The target is prophage pi2 protein 38, from Lactobacillales: MNISELRETLGTLDIPVRYRAFNVGEVPGLPYLLYYTTDNQGTLKADNHNYAKVYNLTLELYSEEKDLELEEKLEALLDMNNIEYDTFESYLDTESMYEVAYDITI

The starting binder is a nanobody, numbered sequentially along its chain: QVQLQESGGGLVQPGGSLRLSCAASGRLSSRYSMSWFRQAPGKEREFVATALLSGDEPFYADSVQGRFTVSRDNAKNTVYLQMNSLKPEDTAVYYCAIKQRESSFGIQTYWGQGTQVTVSS

Predicted structure:
Amino acid sequence: MNISELRETLGTLDIPVRYRAFNVGEVPGLPYLLYYTTDNQGTLKADNHNYAKVYNLTLELYSEEKDLELEEKLEALLDMNNIEYDTFESYLDTESMYEVAYDITI
Amino acid sequence: QVQLQESGGGLVQPGGSLRLSCAASGRLSSRYSMSWFRQAPGKEREFVATALLSGDEPFYADSVQGRFTVSRDNAKNTVYLQMNSLKPEDTAVYYCAIKQRESSFGIQTYWGQGTQVTVSS
């Protein structure tokens, strides 16, 4: 799947989703999701002629409280698309929120 | 570390029903996913359904929505797939899968050996 298809898939979570960051002053209430490429090939112009192009991305899920249901929904969407993932969870004391980061390759 | 035992596959006529089960045992974490995938000959393995640990609405592939029902019995570490209104296009090897985070920094995926479902007249 390509980046555009990934964005569409993530949109089905019915929470705010943005590439890398929200605009200053427009950060939504929790929960929300950010996604971005994690390699130096970060110009992402996917098209149907880029055979076997591989993108490494991070998804970052933010929530005020630990939200098992939302995490399961995101993970199910990744499973639906045969996307392998690894996770890392942290609590951001300054922002008083959870972050679950997903490292994926598409 | 995790063993999966699938059962319930077989040959059925179009329009028929089958019920698959997959029991998990071994070193299960407190949080793990249970899902069904399938692979037809010459095709890539595709997602079928996942039952959420939370008990919220399951996820289904579009091709099976409304015909298949996934459920899990957390006390038995078992996932079920009730397949109704079966079509020849549902013919595949069906796999159950468990994903869990293990203490060594990784999500580990465990696959069953698969059970054949054949839908033909």

The site centres on a helical stretch of the target, with acidic E69, E72, E75 and D79 beside a nonpolar patch of A76, L77 and M80. The nanobody meets it with all three CDR loops and part of its framework. All structures and binding outcomes here are computational estimates, and none has been measured.

## Round 1: S35N

S35, in CDR1, only grazes the target's D79. Replacing it with asparagine is predicted to destabilize the complex. No reliable pose emerges, so it is only a guess that the larger side chain lacks room.

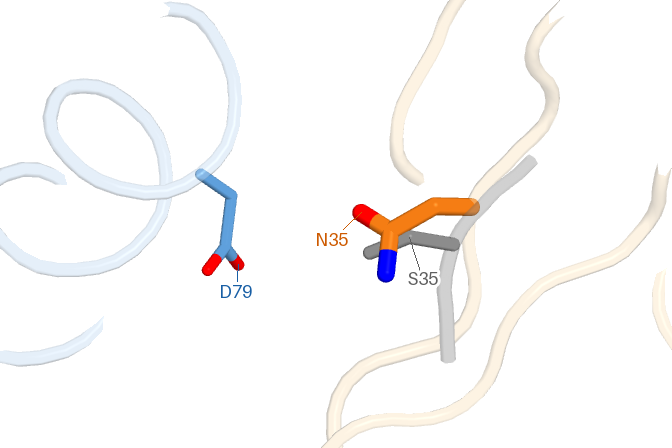
S35N beside target D79, with the old side chain in gray, the new one in orange and target residues in blue. Dashes in these pictures mark polar contacts in a single prediction; a bond that most other predictions lack is treated as absent in the text.

## Round 2: R31I/Q100L/R101K

In CDR1, R31 rests against target L68 and forms a salt bridge with E75. In CDR3, Q100 has no steady contact, while R101 hydrogen-bonds to target T87. The triple mutant ranks higher and becomes the baseline.

The pose shifts. Neither I31 nor L100 holds a contact, but K101 pairs with target E89 while lying against the like-charged K66. Binder F47 and K99 gain hydrogen bonds to target N82 and Y85, respectively, as CDR2 gives up some contacts. The new seating may explain the gain, but no single mutation can take the credit.

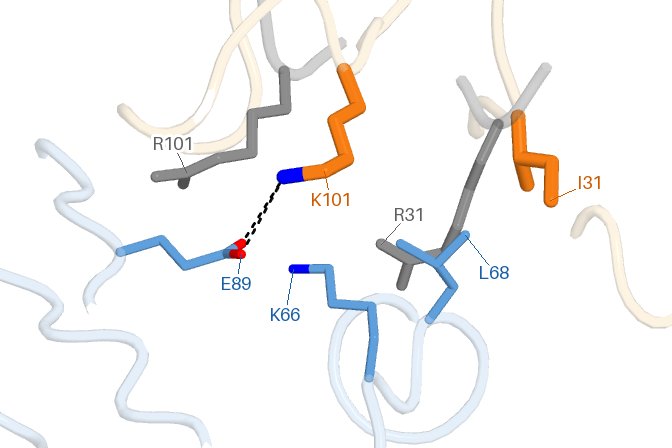
R101K and R31I with target K66, L68 and E89, the old binder laid onto the new pose.

## Round 3: I107T

I107, in CDR3, makes a backbone hydrogen bond to target T87. With threonine the design ranks about the same, and the baseline stays. T107 keeps that bond and adds packing and a hydrogen bond with target E75, which perhaps only repay the cost of stripping water from polar groups.

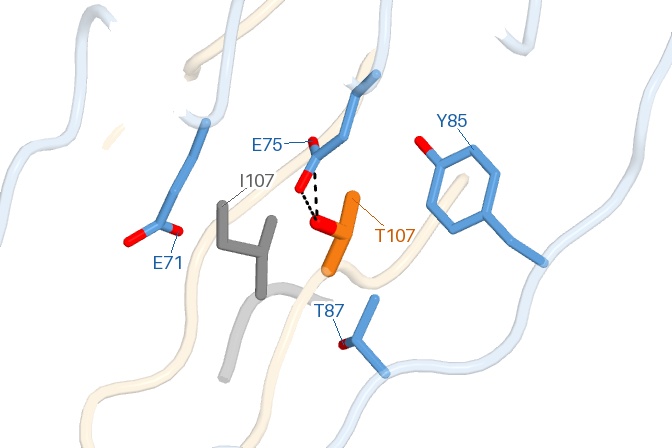
I107T with target E71, E75, Y85 and T87.

## Round 4: F105K

CDR3's F105 leans on target F88. Lysine scores level with the baseline and is not kept. It finds no lasting partner, which suggests that the aromatic contact contributes little.

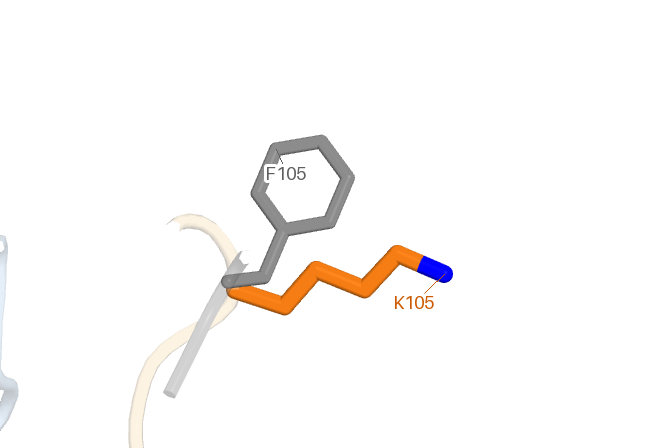
F105K, with the old binder laid onto the new pose and no target residue close enough to draw.

## Round 5: L53H

L53, in CDR2, has a backbone hydrogen bond to target E72. With histidine the modelled interface improves, and this becomes the baseline.

The local bond is unchanged, but binder K101 gains a salt bridge to target E75, and binder I107 settles against target Y85. A compact polar ring may suit these acidic surroundings better than leucine, though its own contacts do not explain the gain.

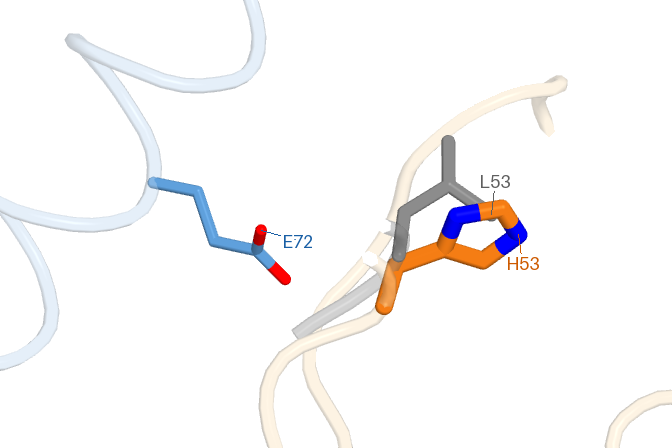
L53H beside target E72.

## Round 6: H53W/K101R/F105Y

H53 bonds to target E72, K101 pairs with target E71 and E75 near K66, and F105 touches target F88. Changing all three scores far below the baseline.

W53 and R101 keep their predecessors' contacts, while Y105 merely brushes target T87 and binder K99 loses its hydrogen bond to target Y85. The added bulk may disturb the fit, but the blame cannot be assigned to one mutation.

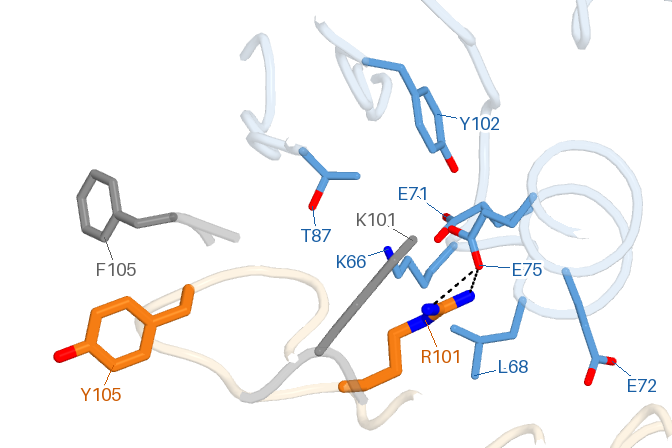
K101R and F105Y with nearby target residues, including K66, E71, E75 and T87.

## Round 7: P58R

P58 sits in CDR2 without a steady target contact. The arginine variant ranks lower, and R58 finds no partner either. The salt bridge to target K73 passes from binder D56 to E57, and binder F59 loses touch with target L77. Proline's rigid backbone may help position these neighbours.

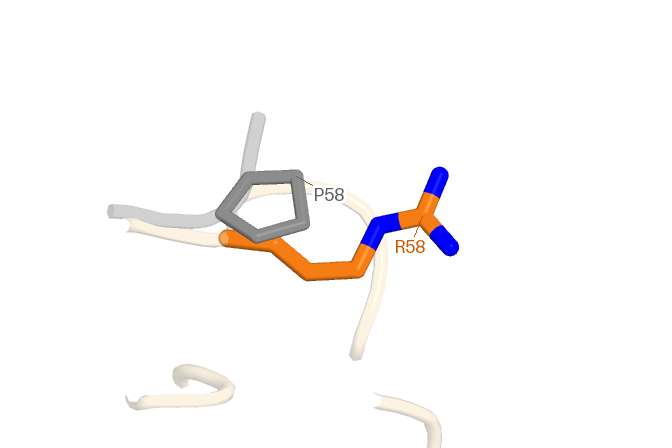
P58R, with no target residue close enough to draw.

## Round 8: H53F

Phenylalanine replaces H53, whose contact is the backbone hydrogen bond to target E72. The modelled interface deteriorates.

F53 keeps the bond and reaches target L68, and binder Y32 and S54 also gain contacts. However, binder D56 and K101 lose their salt bridges to target K73 and E75, and binder F59 leaves target L77. Accommodating the larger nonpolar ring seems to cost more than it returns.

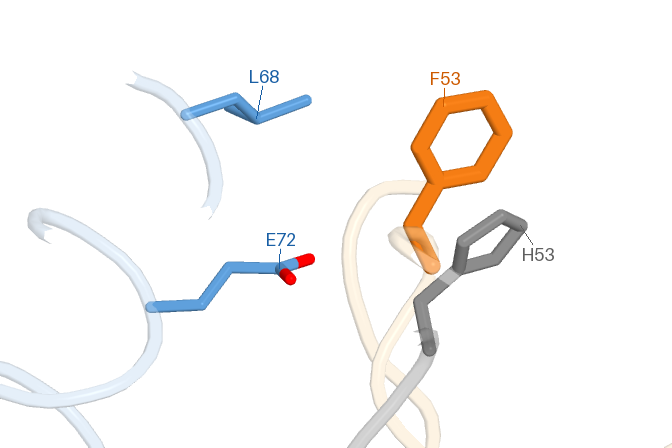
H53F with target L68 and E72.

## Round 9: F59M

CDR2's F59 covers the target's nonpolar A76, L77 and M80. Methionine scores below the baseline. It touches the same residues, so the contacts alone give no reason, but a rigid ring may cover this patch better than a flexible chain.

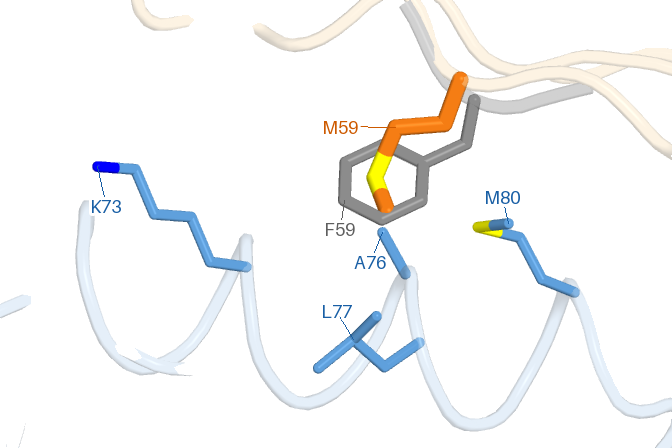
F59M with target K73, A76, L77 and M80.

## Round 10: K99R

K99, in CDR3, forms a salt bridge with target D79 and a hydrogen bond with target Y85. Arginine is predicted to destabilize the complex severely, and no dependable pose is found. Since the positive charge is preserved, the likely problem is the shape of arginine's longer, broader side chain.

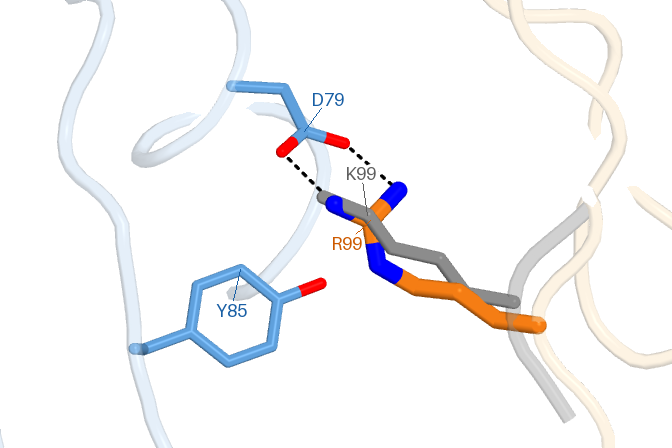
K99R with target D79 and Y85.

## Round 11: K99S

The same lysine, linked to target D79 and Y85, now becomes a small, neutral serine. This variant ranks far lower, and its pose is also uncertain. Serine probably cannot reach either partner. Together with the arginine result, this suggests that the position needs both lysine's charge and its shape.

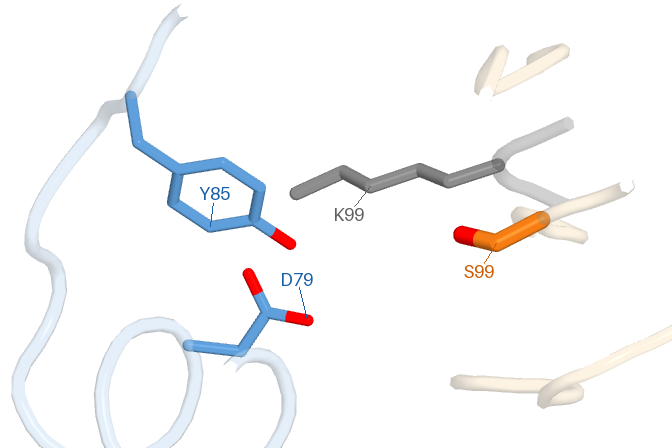
K99S with target D79 and Y85, the variant laid onto the earlier design's pose.

## Round 12: S104Y

S104, in CDR3, shares a backbone-to-backbone hydrogen bond with E89 on a target strand. Tyrosine leaves the ranking essentially unchanged, so serine stays. Y104 has no persistent contact, implying that this bond is dispensable.

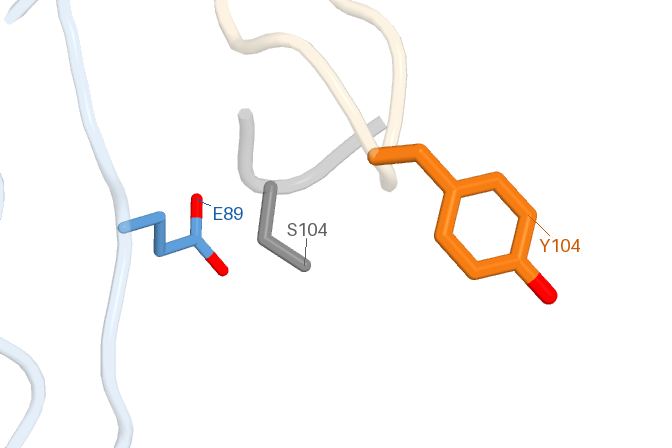
S104Y near target E89.

## Round 13: H53Y

H53, with its backbone bond to target E72, is swapped for tyrosine. The design scores below the baseline. The bond survives, but binder D56 now lies near the like-charged target E69, and binder I107 loses its packing against target Y85. As with phenylalanine, a larger ring may nudge the binder into a poorer fit.

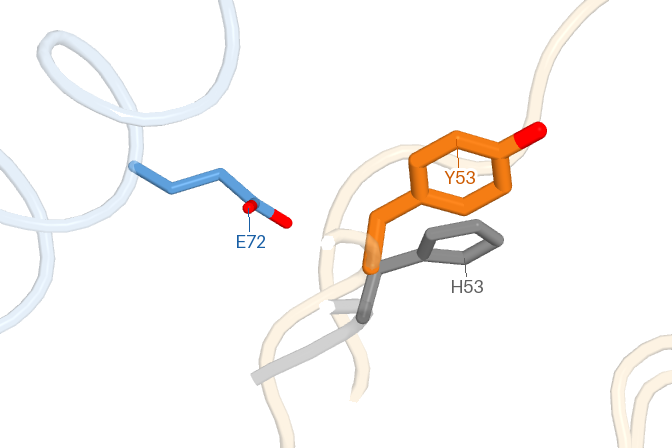
H53Y beside target E72.

## Round 14: I107L

In the current baseline, I107 lies against target E75, Y85 and T87. Its isomer leucine is predicted to stabilize the complex and is carried forward.

The pose shifts, placing L107 against target L68, E71 and E72. Binder Y32 gains contact with target E69, and binder K99 forms a salt bridge with target E75. Binder K101 gives up its bridges to target E71 and E75 but escapes the like charge of K66. Leucine branches farther from the backbone, which may let it sit better on the helix.

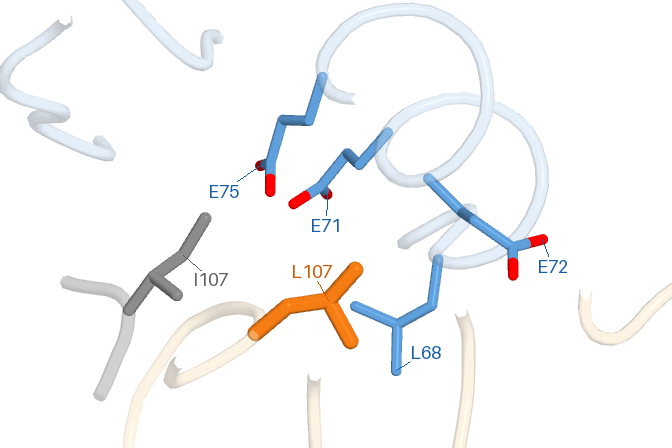
I107L with target L68, E71, E72 and E75, the old binder laid onto the new pose.

## Round 15: F105K

In the shifted pose, F105 only skims target E89. Lysine again ranks about the same and is not adopted. It makes an equally faint contact, consistent with a position at the edge of the interface.

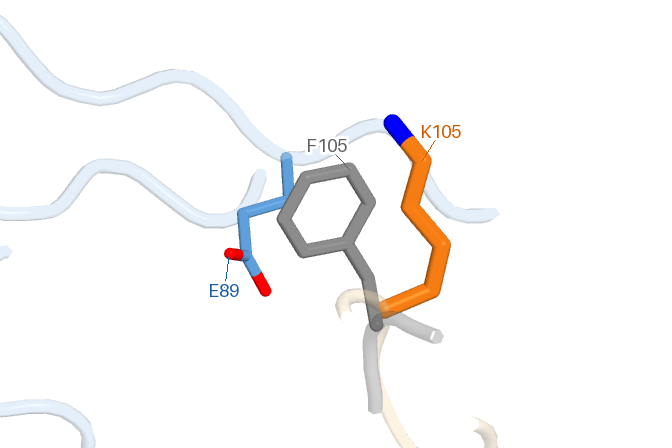
F105K near target E89.

## Round 16: H53R

Arginine replaces H53, which still has its backbone bond to target E72. The modelled interface deteriorates sharply. R53 keeps the bond but forms no salt bridge with the nearby acids, and binder K99 loses its bridge to target E75. As with the larger rings, size may be the trouble, and a positive charge does not rescue it.

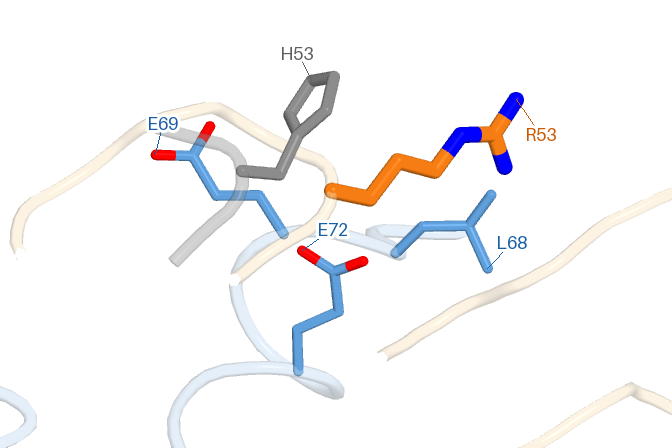
H53R with target L68, E69 and E72.

## What this target wants

The best design comes from round 14, carries R31I/L53H/Q100L/R101K/I107L, and ranks far above the start, with a moderately confident predicted interface.

Its sequence is: QVQLQESGGGLVQPGGSLRLSCAASGRLSSIYSMSWFRQAPGKEREFVATALHSGDEPFYADSVQGRFTVSRDNAKNTVYLQMNSLKPEDTAVYYCAIKLKESSFGLQTYWGQGTQVTVSS

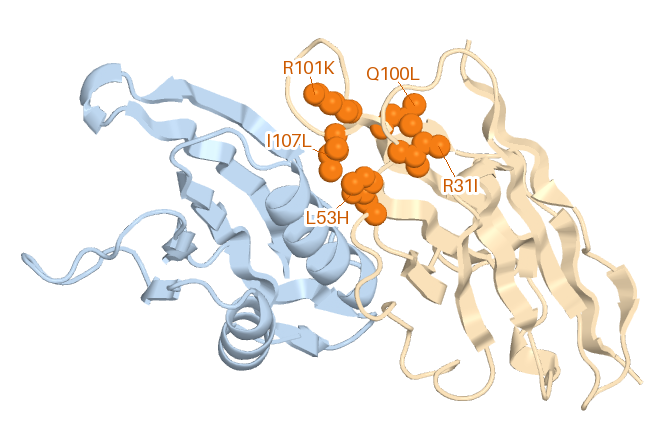
The whole final complex, with the target in pale blue, the binder in pale orange and the side chains that differ from the start as orange spheres.

The predictions favor a binder that packs along the target's helix and pairs with its charges. Aromatic side chains cover one end, with binder F59 on target A76, L77 and M80, and the unvaried framework residues F37 and F47 around target D79. At the other end, binder Y32 and L107 lie against target L68 and E72, and leucine is preferred to isoleucine at 107.

Between these regions, the predictions favor lysine at binder position 99, which ends up paired with target E75 and hydrogen-bonded to Y85, while binder D56 pairs with target K73. At binder position 53, compact, polar histidine ranks highest of the residues tried. Proline at 58 is favored over arginine despite having no steady contact.

The changes to avoid, by these predictions, are larger side chains at binder position 53, asparagine at 35, methionine at 59, and arginine or serine at 99. Positions 104 and 105 tolerate the single mutations tried. Although the site is acidic, adding positive charge at 53, 58 or 105 brings no predicted gain, so a charge appears to help only where its side chain fits and reaches a partner.